The target is a bacterial DUF4253 domain-containing protein.

Target sequence: MAEARNQDPFALIREAQTNGANFDLDTDAIIARLTQWQSLCSFRVVRAEYDTVEIEFDTLPKDQDAFARELYEFCPDLVDQGTGCMAELLELAEESGQPIAPETQKLIEGVDFEDENYGIEILKREVEQGKKVTLWWD

Starting antibody Fv, with VH and VL each numbered sequentially: VH: EVQLVESGGGLVQPGRSLRLSCAASGFISPGDPMHWARQVPGKGLEWVSGIIQKISLIEYADSVKGRFAMSRDNAKNSLYLEMNSLRTEDTALYYCAKQSPRTHKNRDFYISVWGQGTTVTVSS VL: DIQMTQSPSSLSASVGDRVTITCRASQSIGSYLSWYQQKPGKAPKLLINSASTLQSGVPPWFSGSGSGTDFTLTISSLQPEDFATYYCQQDKNLPLTFGQGTKVEIK

Backbone model:
Amino acid sequence: MAEARNQDPFALIREAQTNGANFDLDTDAIIARLTQWQSLCSFRVVRAEYDTVEIEFDTLPKDQDAFARELYEFCPDLVDQGTGCMAELLELAEESGQPIAPETQKLIEGVDFEDENYGIEILKREVEQGKKVTLWWD
Amino acid sequence: EVQLVESGGGLVQPGRSLRLSCAASGFISPGDPMHWARQVPGKGLEWVSGIIQKISLIEYADSVKGRFAMSRDNAKNSLYLEMNSLRTEDTALYYCAKQSPRTHKNRDFYISVWGQGTTVTVSS
Amino acid sequence: DIQMTQSPSSLSASVGDRVTITCRASQSIGSYLSWYQQKPGKAPKLLINSASTLQSGVPPWFSGSGSGTDFTLTISSLQPEDFATYYCQQDKNLPLTFGQGTKVEIK
């Protein structure tokens, strides 16, 4: 890692002035939350836009269930517009006669879609398997 | 709010190829189905193709299957439609469209955003 | 594929008239039905999602009803700005399919 990037791990966020104004999150609030994550794991901000932050994890937090719930609290659309829609998306694929991709089958294996929090479980698995998350606030 | 802007339309001869682009002005979740639809002037709307990246699904209308290829580039926040072996019947205004769930607890997907369209004319 | 049959294909009406447009699906689509308004040279504008949910900013004289296979768009008192073409569209299955449209013209 270059010395300059280690001095400000959030430089991309500051340059982009990333915010979640629709969720009352300014740039400083986003950086403050990510600063708290530095005590839980090692990660890098690899891209930032005005409403988007992409993070790659070098290590993951010990308590993955708690971290997934925190991700949902911090960026609700990860579930509300993402993993929480998987039951409906899979039904659409099935009714359209499309096979489910192997990587998707692995992600959802054993998921209880009757659990109202199944989206948080899938989000946890995405982070565990991909070591990556894209946060956004629309 | 997400806005969609199509480009790349034009006049081409039958049998040729054209690539349409759809640039988004905000983040589009990989879980949001994205579509191309078309409309012949004075006629109705016809679905052309759709992509749901979250589950690796791409599907096409029978009329374009094998000739068109849809793709999505997350880094550029863009969708593409590669149209090959174009026919006069492909002449239309092509729209990019985004489906969204209504609320967190009511996952009724509906098309929430349309672009303004880009015109493709296939003529000798 | 789910076929959407819209009726009538066109109609003539006066300002203040009650207008009813019907849409029938070839199989049950639950409430996965949207209504669009389209004016010449414009993209479709969503009026109603989920069969009956009015979009923000849509005038209150628009309403939608139905479930399963039979759906209705009602314009309770037609206004000058409501002369347009209306489409129903199912979003239960791919391919997404549209009704052929109903053109509402001034009498």

All structures and binding effects described here come from computation, and none is an experimental finding.

## VL position 30

What happens on changing VL glycine 30, which has no stable contact with the target, to serine?

Predicted binding is essentially unchanged, and the starting design remains the incumbent, the best so far. Ser30 also makes no stable contact, so its hydroxyl probably has little to offer.

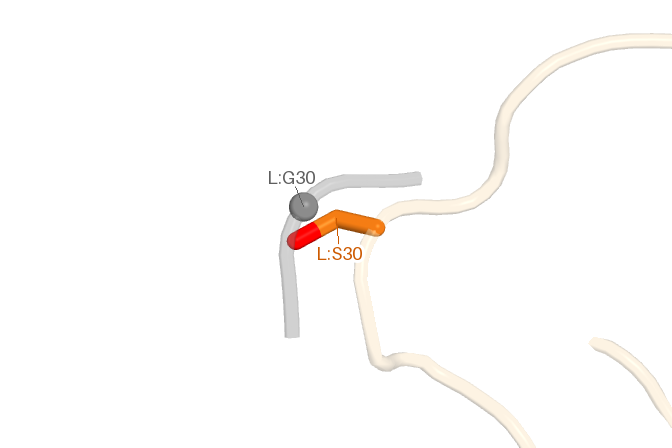
VL glycine 30 to serine, with the old side chain gray, the new one orange and no target residue (otherwise blue) near enough to draw. Throughout, dashed lines are the polar contacts of just the one model drawn; the description keeps to bonds found in a majority of the models.

## VH positions 104 and 109

VH His104 hydrogen-bonds to target Asp80, while VH Phe109 rests against target Cys85, Glu88 and Leu89. What follows from histidine 104 to phenylalanine with phenylalanine 109 to histidine?

The variant ranks lower and is dropped. Phe104 only grazes target Gly84 and Glu88, and His109 has no lasting contact, although VH Thr103 now meets target Cys85. Losing the hydrogen bond, the hydrophobic packing or both could explain this.

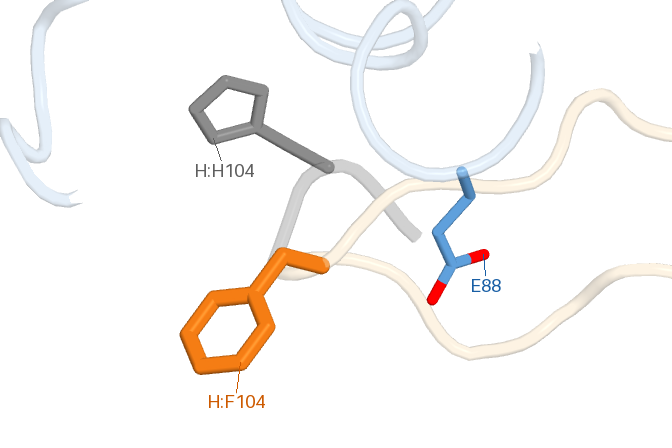
VH histidine 104 to phenylalanine near target Glu88, with the old binder overlaid on the new pose.

## VH positions 55 and 104

VH Ile55 lies against target Met86, Leu89 and Thr104. How does isoleucine 55 to threonine fare alongside VH histidine 104 to tyrosine, replacing the partner of target Asp80?

Predicted binding is much weaker, so the incumbent stays. The variant cannot be placed reliably on the target. Threonine offers less hydrophobic surface and tyrosine is bulkier than histidine, but their effects cannot be separated.

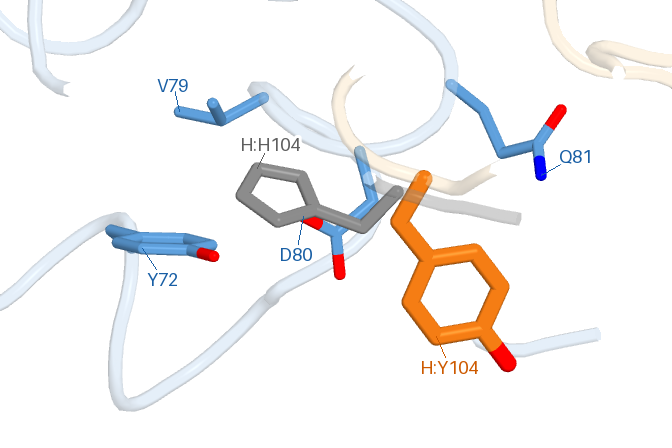
VH histidine 104 to tyrosine, overlaid on the earlier design's pose, with target Tyr72, Val79, Asp80 and Gln81.

## VH positions 31 and 56

VH Gly31 brushes target Gln81 and Leu89, and VH Ser56 hydrogen-bonds to target Glu103. What do glycine 31 to asparagine and serine 56 to threonine do?

The pair is predicted to be neutral and is not kept. Asn31 settles against target Gln81 and Gly82, while Thr56 exchanges the hydrogen bond for contact with target Ala101. Gains and losses may cancel.

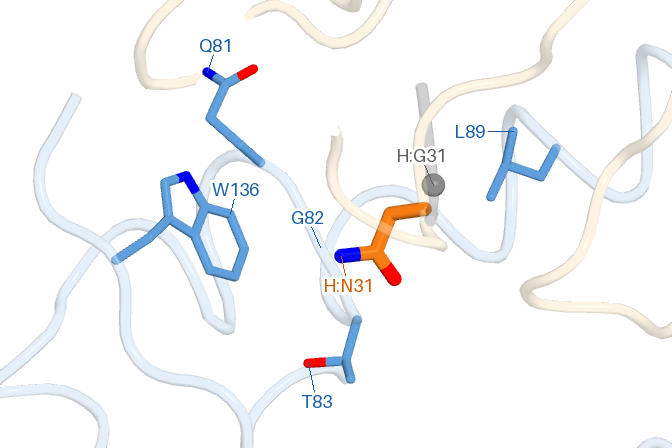
VH glycine 31 to asparagine, with target Gln81, Gly82, Thr83, Leu89 and Trp136.

## VH positions 52 and 107

VH Ile52 touches target Leu89 and Leu92. VH Arg107 lies along target Gly84, Cys85 and Glu88, hydrogen-bonding to the Gly84 backbone. What comes of isoleucine 52 to asparagine with arginine 107 to lysine?

These substitutions are expected to reduce affinity sharply and are discarded. No trustworthy pose emerges. A polar amide is plausibly a poor partner for leucines, and lysine keeps arginine's charge without its broad hydrogen-bonding group, so either could contribute.

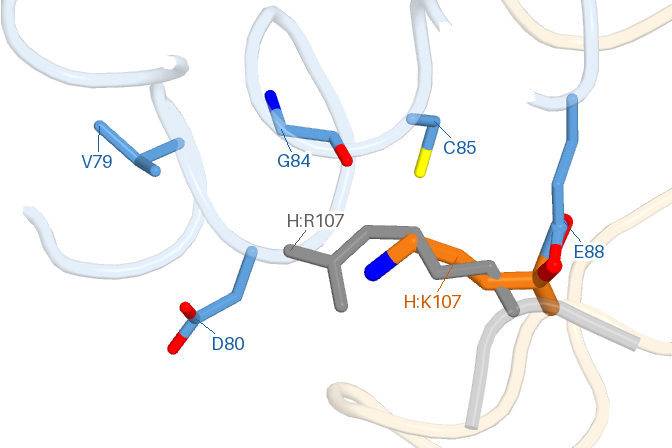
VH arginine 107 to lysine, with target Val79, Asp80, Gly84, Cys85 and Glu88.

## VL position 95

VL Pro95 makes no stable contact with the target. Does proline 95 to arginine matter?

The substitution is predicted to be beneficial, and this variant becomes the incumbent. Arg95 has no stable contact either. Elsewhere, VH Phe109 gains target Leu92, VL Leu94 loses it, and VH Ile55 loses target Met86. These shifts do not clearly explain the gain. Removing proline may let the loop resettle, or the positive charge may suit this acidic target.

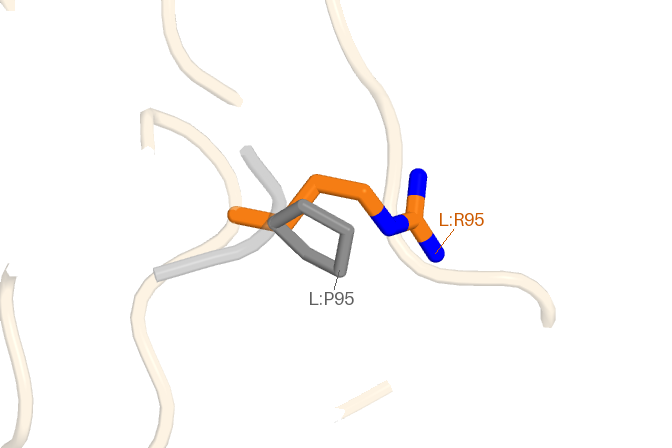
VL proline 95 to arginine, with no target residue near enough to draw.

## VH positions 32 and 104

VH Asp32 has no lasting target contact, and VH His104 still bonds to target Asp80. What about aspartate 32 to leucine with histidine 104 to arginine?

The variant ranks higher, and both substitutions are carried forward. Leu32 meets target Gln81. Arg104 leaves Asp80, lies against target Tyr118, and hydrogen-bonds to the target's Phe113 backbone and, through its own backbone, to Glu88. The backbones of VH Ser25 and Phe27 gain hydrogen bonds to target Tyr50 and Asp51, respectively.

Arginine's reach may open up contacts unavailable to the ring side chains tried here, and both substitutions make the binder more positive toward an acidic surface. Neither can be credited alone.

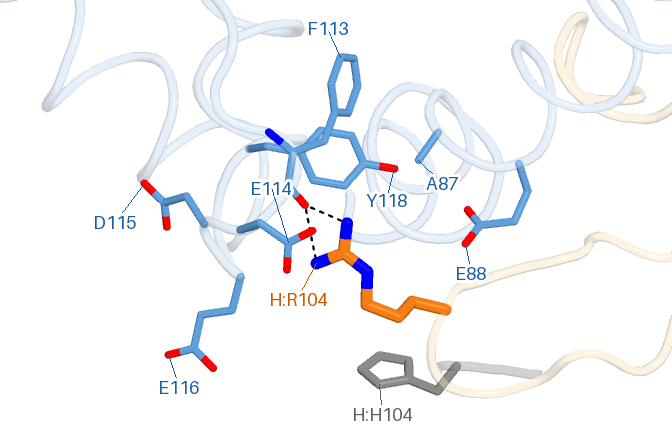
VH histidine 104 to arginine, with the old binder overlaid on the new pose, near target Ala87, Glu88, Phe113, Glu114, Asp115, Glu116 and Tyr118.

## VH positions 29 and 55

VH Ser29 hydrogen-bonds to the target's Gln81 backbone and touches Trp136. In this incumbent, VH Ile55 contacts target Met86, Leu89 and Thr104. What is the effect of serine 29 to threonine with isoleucine 55 to threonine?

The variant ranks far lower and is set aside. Thr29 keeps only Trp136. Thr55 keeps Leu89 and forms a backbone-to-backbone hydrogen bond with target Ala101. The VH Ser25 and Phe27 hydrogen bonds disappear, as does VH Ile52's contact with target Leu92. Both variants carrying Thr55 fare poorly, suggesting a need for hydrophobic bulk there, though neither isolates it.

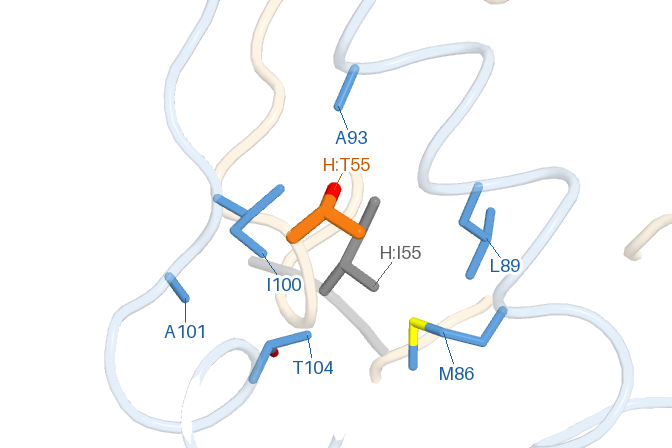
VH isoleucine 55 to threonine, with target Met86, Leu89, Ala93, Ile100, Ala101 and Thr104.

## VH position 107 and VL position 92

VH Arg107 now forms salt bridges with target Glu88 and Glu91, as VL Lys92 does with target Glu95. Where do arginine 107 to asparagine and lysine 92 to serine lead?

Predicted binding holds about level, and the incumbent stays. Asn107 has no stable contact, and Ser92 only skims target Leu92 and Glu95. The salt bridges may contribute little overall, as often happens when water competes for charged groups.

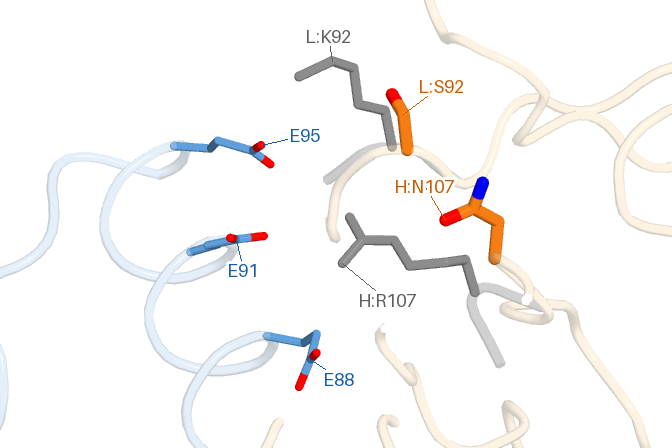
VH arginine 107 to asparagine and VL lysine 92 to serine, with target Glu88, Glu91 and Glu95.

## VH positions 27 and 58

VH Phe27 rests on target Thr134 and Trp136, its backbone bonded to target Asp51. The backbone of VH Ile58 hydrogen-bonds to target Gln98. How do phenylalanine 27 to isoleucine and isoleucine 58 to asparagine perform?

The pair is predicted to be deleterious and is dropped. Asn58 preserves the Gln98 bond. Ile27 touches target Thr52, Thr134 and Trp136 but loses the Asp51 bond. VH Ser25 also loses target Tyr50, and VH Lys54 loses target Leu89. A branched side chain may seat this loop less well than a flat ring.

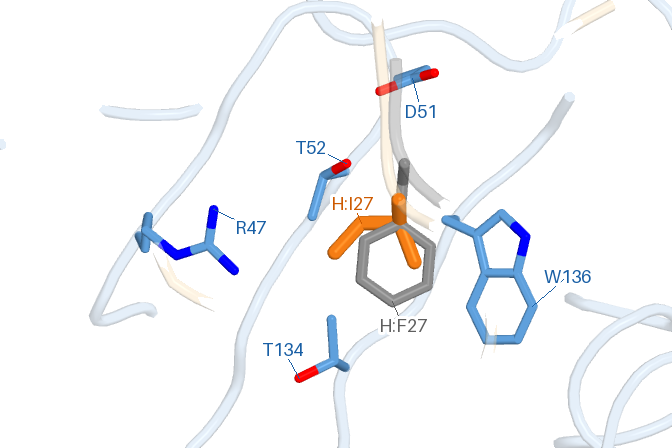
VH phenylalanine 27 to isoleucine, with target Arg47, Asp51, Thr52, Thr134 and Trp136.

## VH positions 27 and 52

With VH Phe27 against target Trp136 and VH Ile52 against target Leu89 and Leu92, what results from phenylalanine 27 to tryptophan and isoleucine 52 to asparagine?

A large drop in affinity is expected, and neither is kept. Trp27 contacts target Thr52, Thr134 and Trp136 without the Asp51 bond. Asn52 scarcely reaches Leu89, and target Ala93 passes from VH Leu57 to VH Ile55. Asn52 again accompanies a steep decline, pointing to lost hydrophobic packing, though the larger ring may share responsibility.

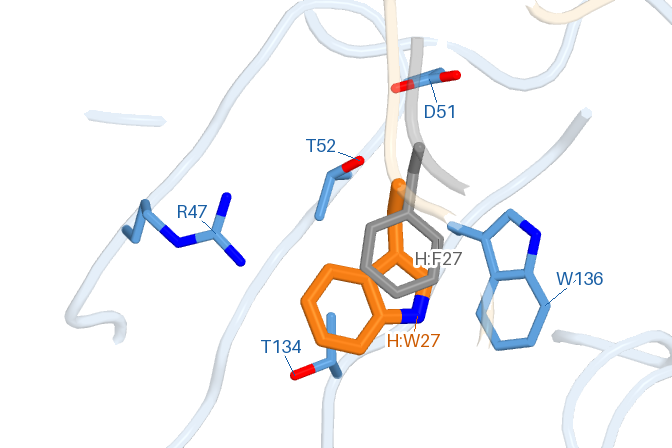
VH phenylalanine 27 to tryptophan, with target Arg47, Asp51, Thr52, Thr134 and Trp136.

## VH positions 27 and 107

VH Phe27 contacts target Asp51, Thr134 and Trp136, and VH Arg107 pairs with target Glu88 and Glu91. What if phenylalanine 27 to isoleucine accompanies arginine 107 to tyrosine?

Predicted binding is far weaker, leaving the incumbent in place. Ile27 touches only target Thr52 and Trp136, and the VH Ser25 bond is lost. Tyr107 grazes Glu88, which VH Phe109 now contacts. Since the Asn107 variant was tolerated, lost charge alone is an unlikely cause. Tyrosine's bulk may compound a poor fit at position 27.

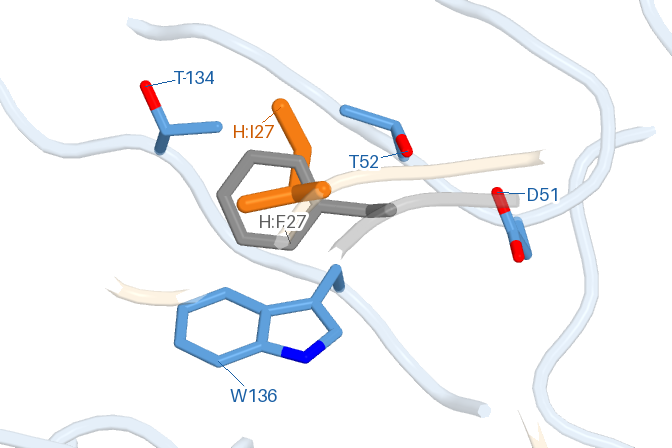
VH phenylalanine 27 to isoleucine, with target Asp51, Thr52, Thr134 and Trp136.

## VH position 27

What does VH phenylalanine 27 to leucine do on its own to the contacts with target Asp51, Thr134 and Trp136?

It ranks lower, so Phe27 stays. Leu27 still touches Thr134 and Trp136, but the backbone bonds to target Asp51 and Tyr50 vanish. This isolated substitution suggests that hydrophobicity is not enough, and that the ring's shape helps align the neighboring backbone.

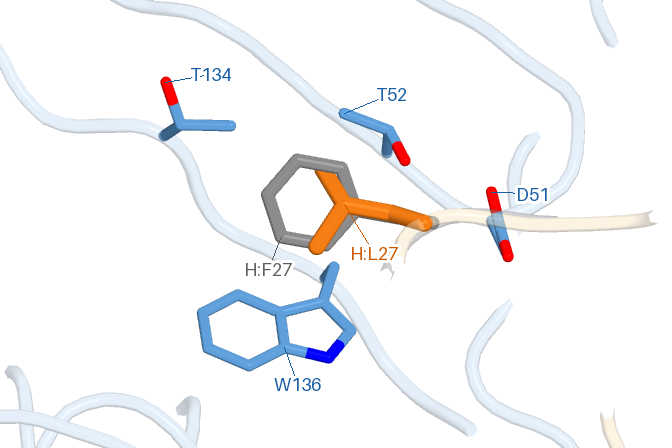
VH phenylalanine 27 to leucine, with target Asp51, Thr52, Thr134 and Trp136.

## VH position 31 and VL position 93

VH Gly31 lightly touches target Gln81 and Leu89, and VL Asn93 lies against target Glu95. How do glycine 31 to alanine and asparagine 93 to isoleucine compare?

Together they are expected to enhance affinity, and the variant becomes the incumbent. Ala31 fits against target Gly82, while Ile93 keeps the Glu95 contact. A methyl group may fill a small gap, and isoleucine may better cover glutamate's nonpolar stem, but their shares are unknown.

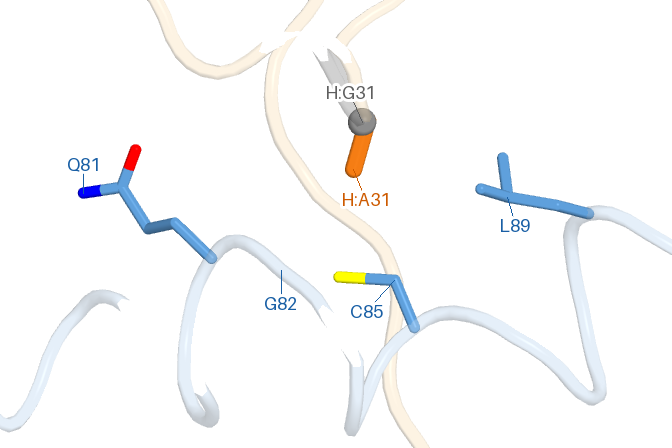
VH glycine 31 to alanine, with target Gln81, Gly82, Cys85 and Leu89.

## VH positions 26 and 27

VH Gly26 skims target Tyr50 and Asp51, beside VH Phe27's contacts with target Asp51, Thr134 and Trp136. What happens with glycine 26 to isoleucine and phenylalanine 27 to tyrosine?

The pair is predicted to be neutral and is not adopted. Ile26 only brushes target Asp51 and Asp138. Tyr27 preserves phenylalanine's contacts, including the backbone bond, and adds target Thr52. VH Ile55 gains target Thr104, and VH Arg107 bonds to the target's Asp80 backbone, without evident benefit. Tyrosine's similar ring probably seats the loop as phenylalanine does.

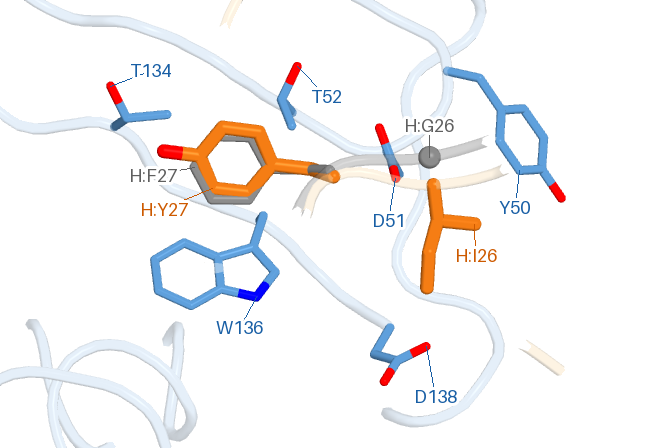
VH glycine 26 to isoleucine and phenylalanine 27 to tyrosine, with target Tyr50, Asp51, Thr52, Thr134, Trp136 and Asp138.

## The resulting design

The best design overall carries VH Ala31, Leu32 and Arg104 with VL Ile93 and Arg95. It ranks far higher than the start, and its interface is modelled with confidence.

Final sequence: VH: EVQLVESGGGLVQPGRSLRLSCAASGFISPALPMHWARQVPGKGLEWVSGIIQKISLIEYADSVKGRFAMSRDNAKNSLYLEMNSLRTEDTALYYCAKQSPRTRKNRDFYISVWGQGTTVTVSS VL: DIQMTQSPSSLSASVGDRVTITCRASQSIGSYLSWYQQKPGKAPKLLINSASTLQSGVPPWFSGSGSGTDFTLTISSLQPEDFATYYCQQDKILRLTFGQGTKVEIK

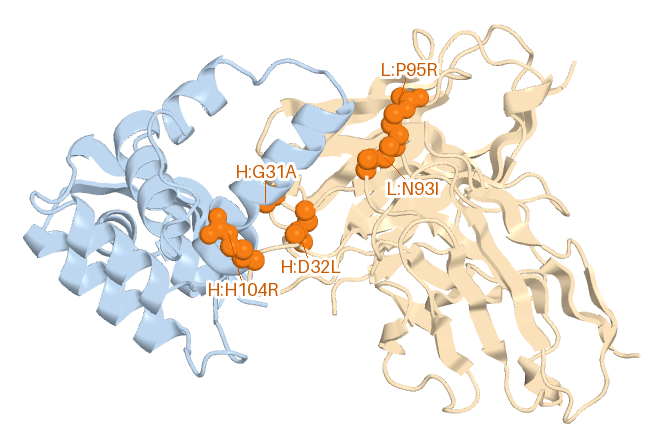
The final complex, with the target pale blue, the binder pale orange and side chains that differ from the start as orange spheres.

## What this target favors

The predictions favor hydrophobic side chains against the target's helical surface around Leu89, Leu92 and Ala93, supplied by VH Ile52, Ile55, Leu57 and Phe109. At target Thr134 and Trp136, they favor phenylalanine or tyrosine at VH 27, with nearby backbone hydrogen bonds to target Tyr50 and Asp51. Small residues suit target Gln81 and Gly82, where VH Ser29 supplies a hydrogen bond and VH Ala31 a close contact.

Arginine at VH 104, reaching the target's Phe113 backbone, and isoleucine at VL 93, against target Glu95, each belong to a favored pair, as does leucine at VH 32. Arginine at VL 95 is favored on its own, apparently indirectly. VH Lys54 retains a salt bridge to target Glu126 that was never tested, while those of VH Arg107 and VL Lys92 appear dispensable.

The clearest thing to avoid is an aliphatic side chain at VH 27. On the less certain evidence of paired substitutions, the predictions also disfavor polar replacements at VH 52, 55 and 109, threonine at VH 29, tryptophan at VH 27, phenylalanine or tyrosine at VH 104, and tyrosine at VH 107.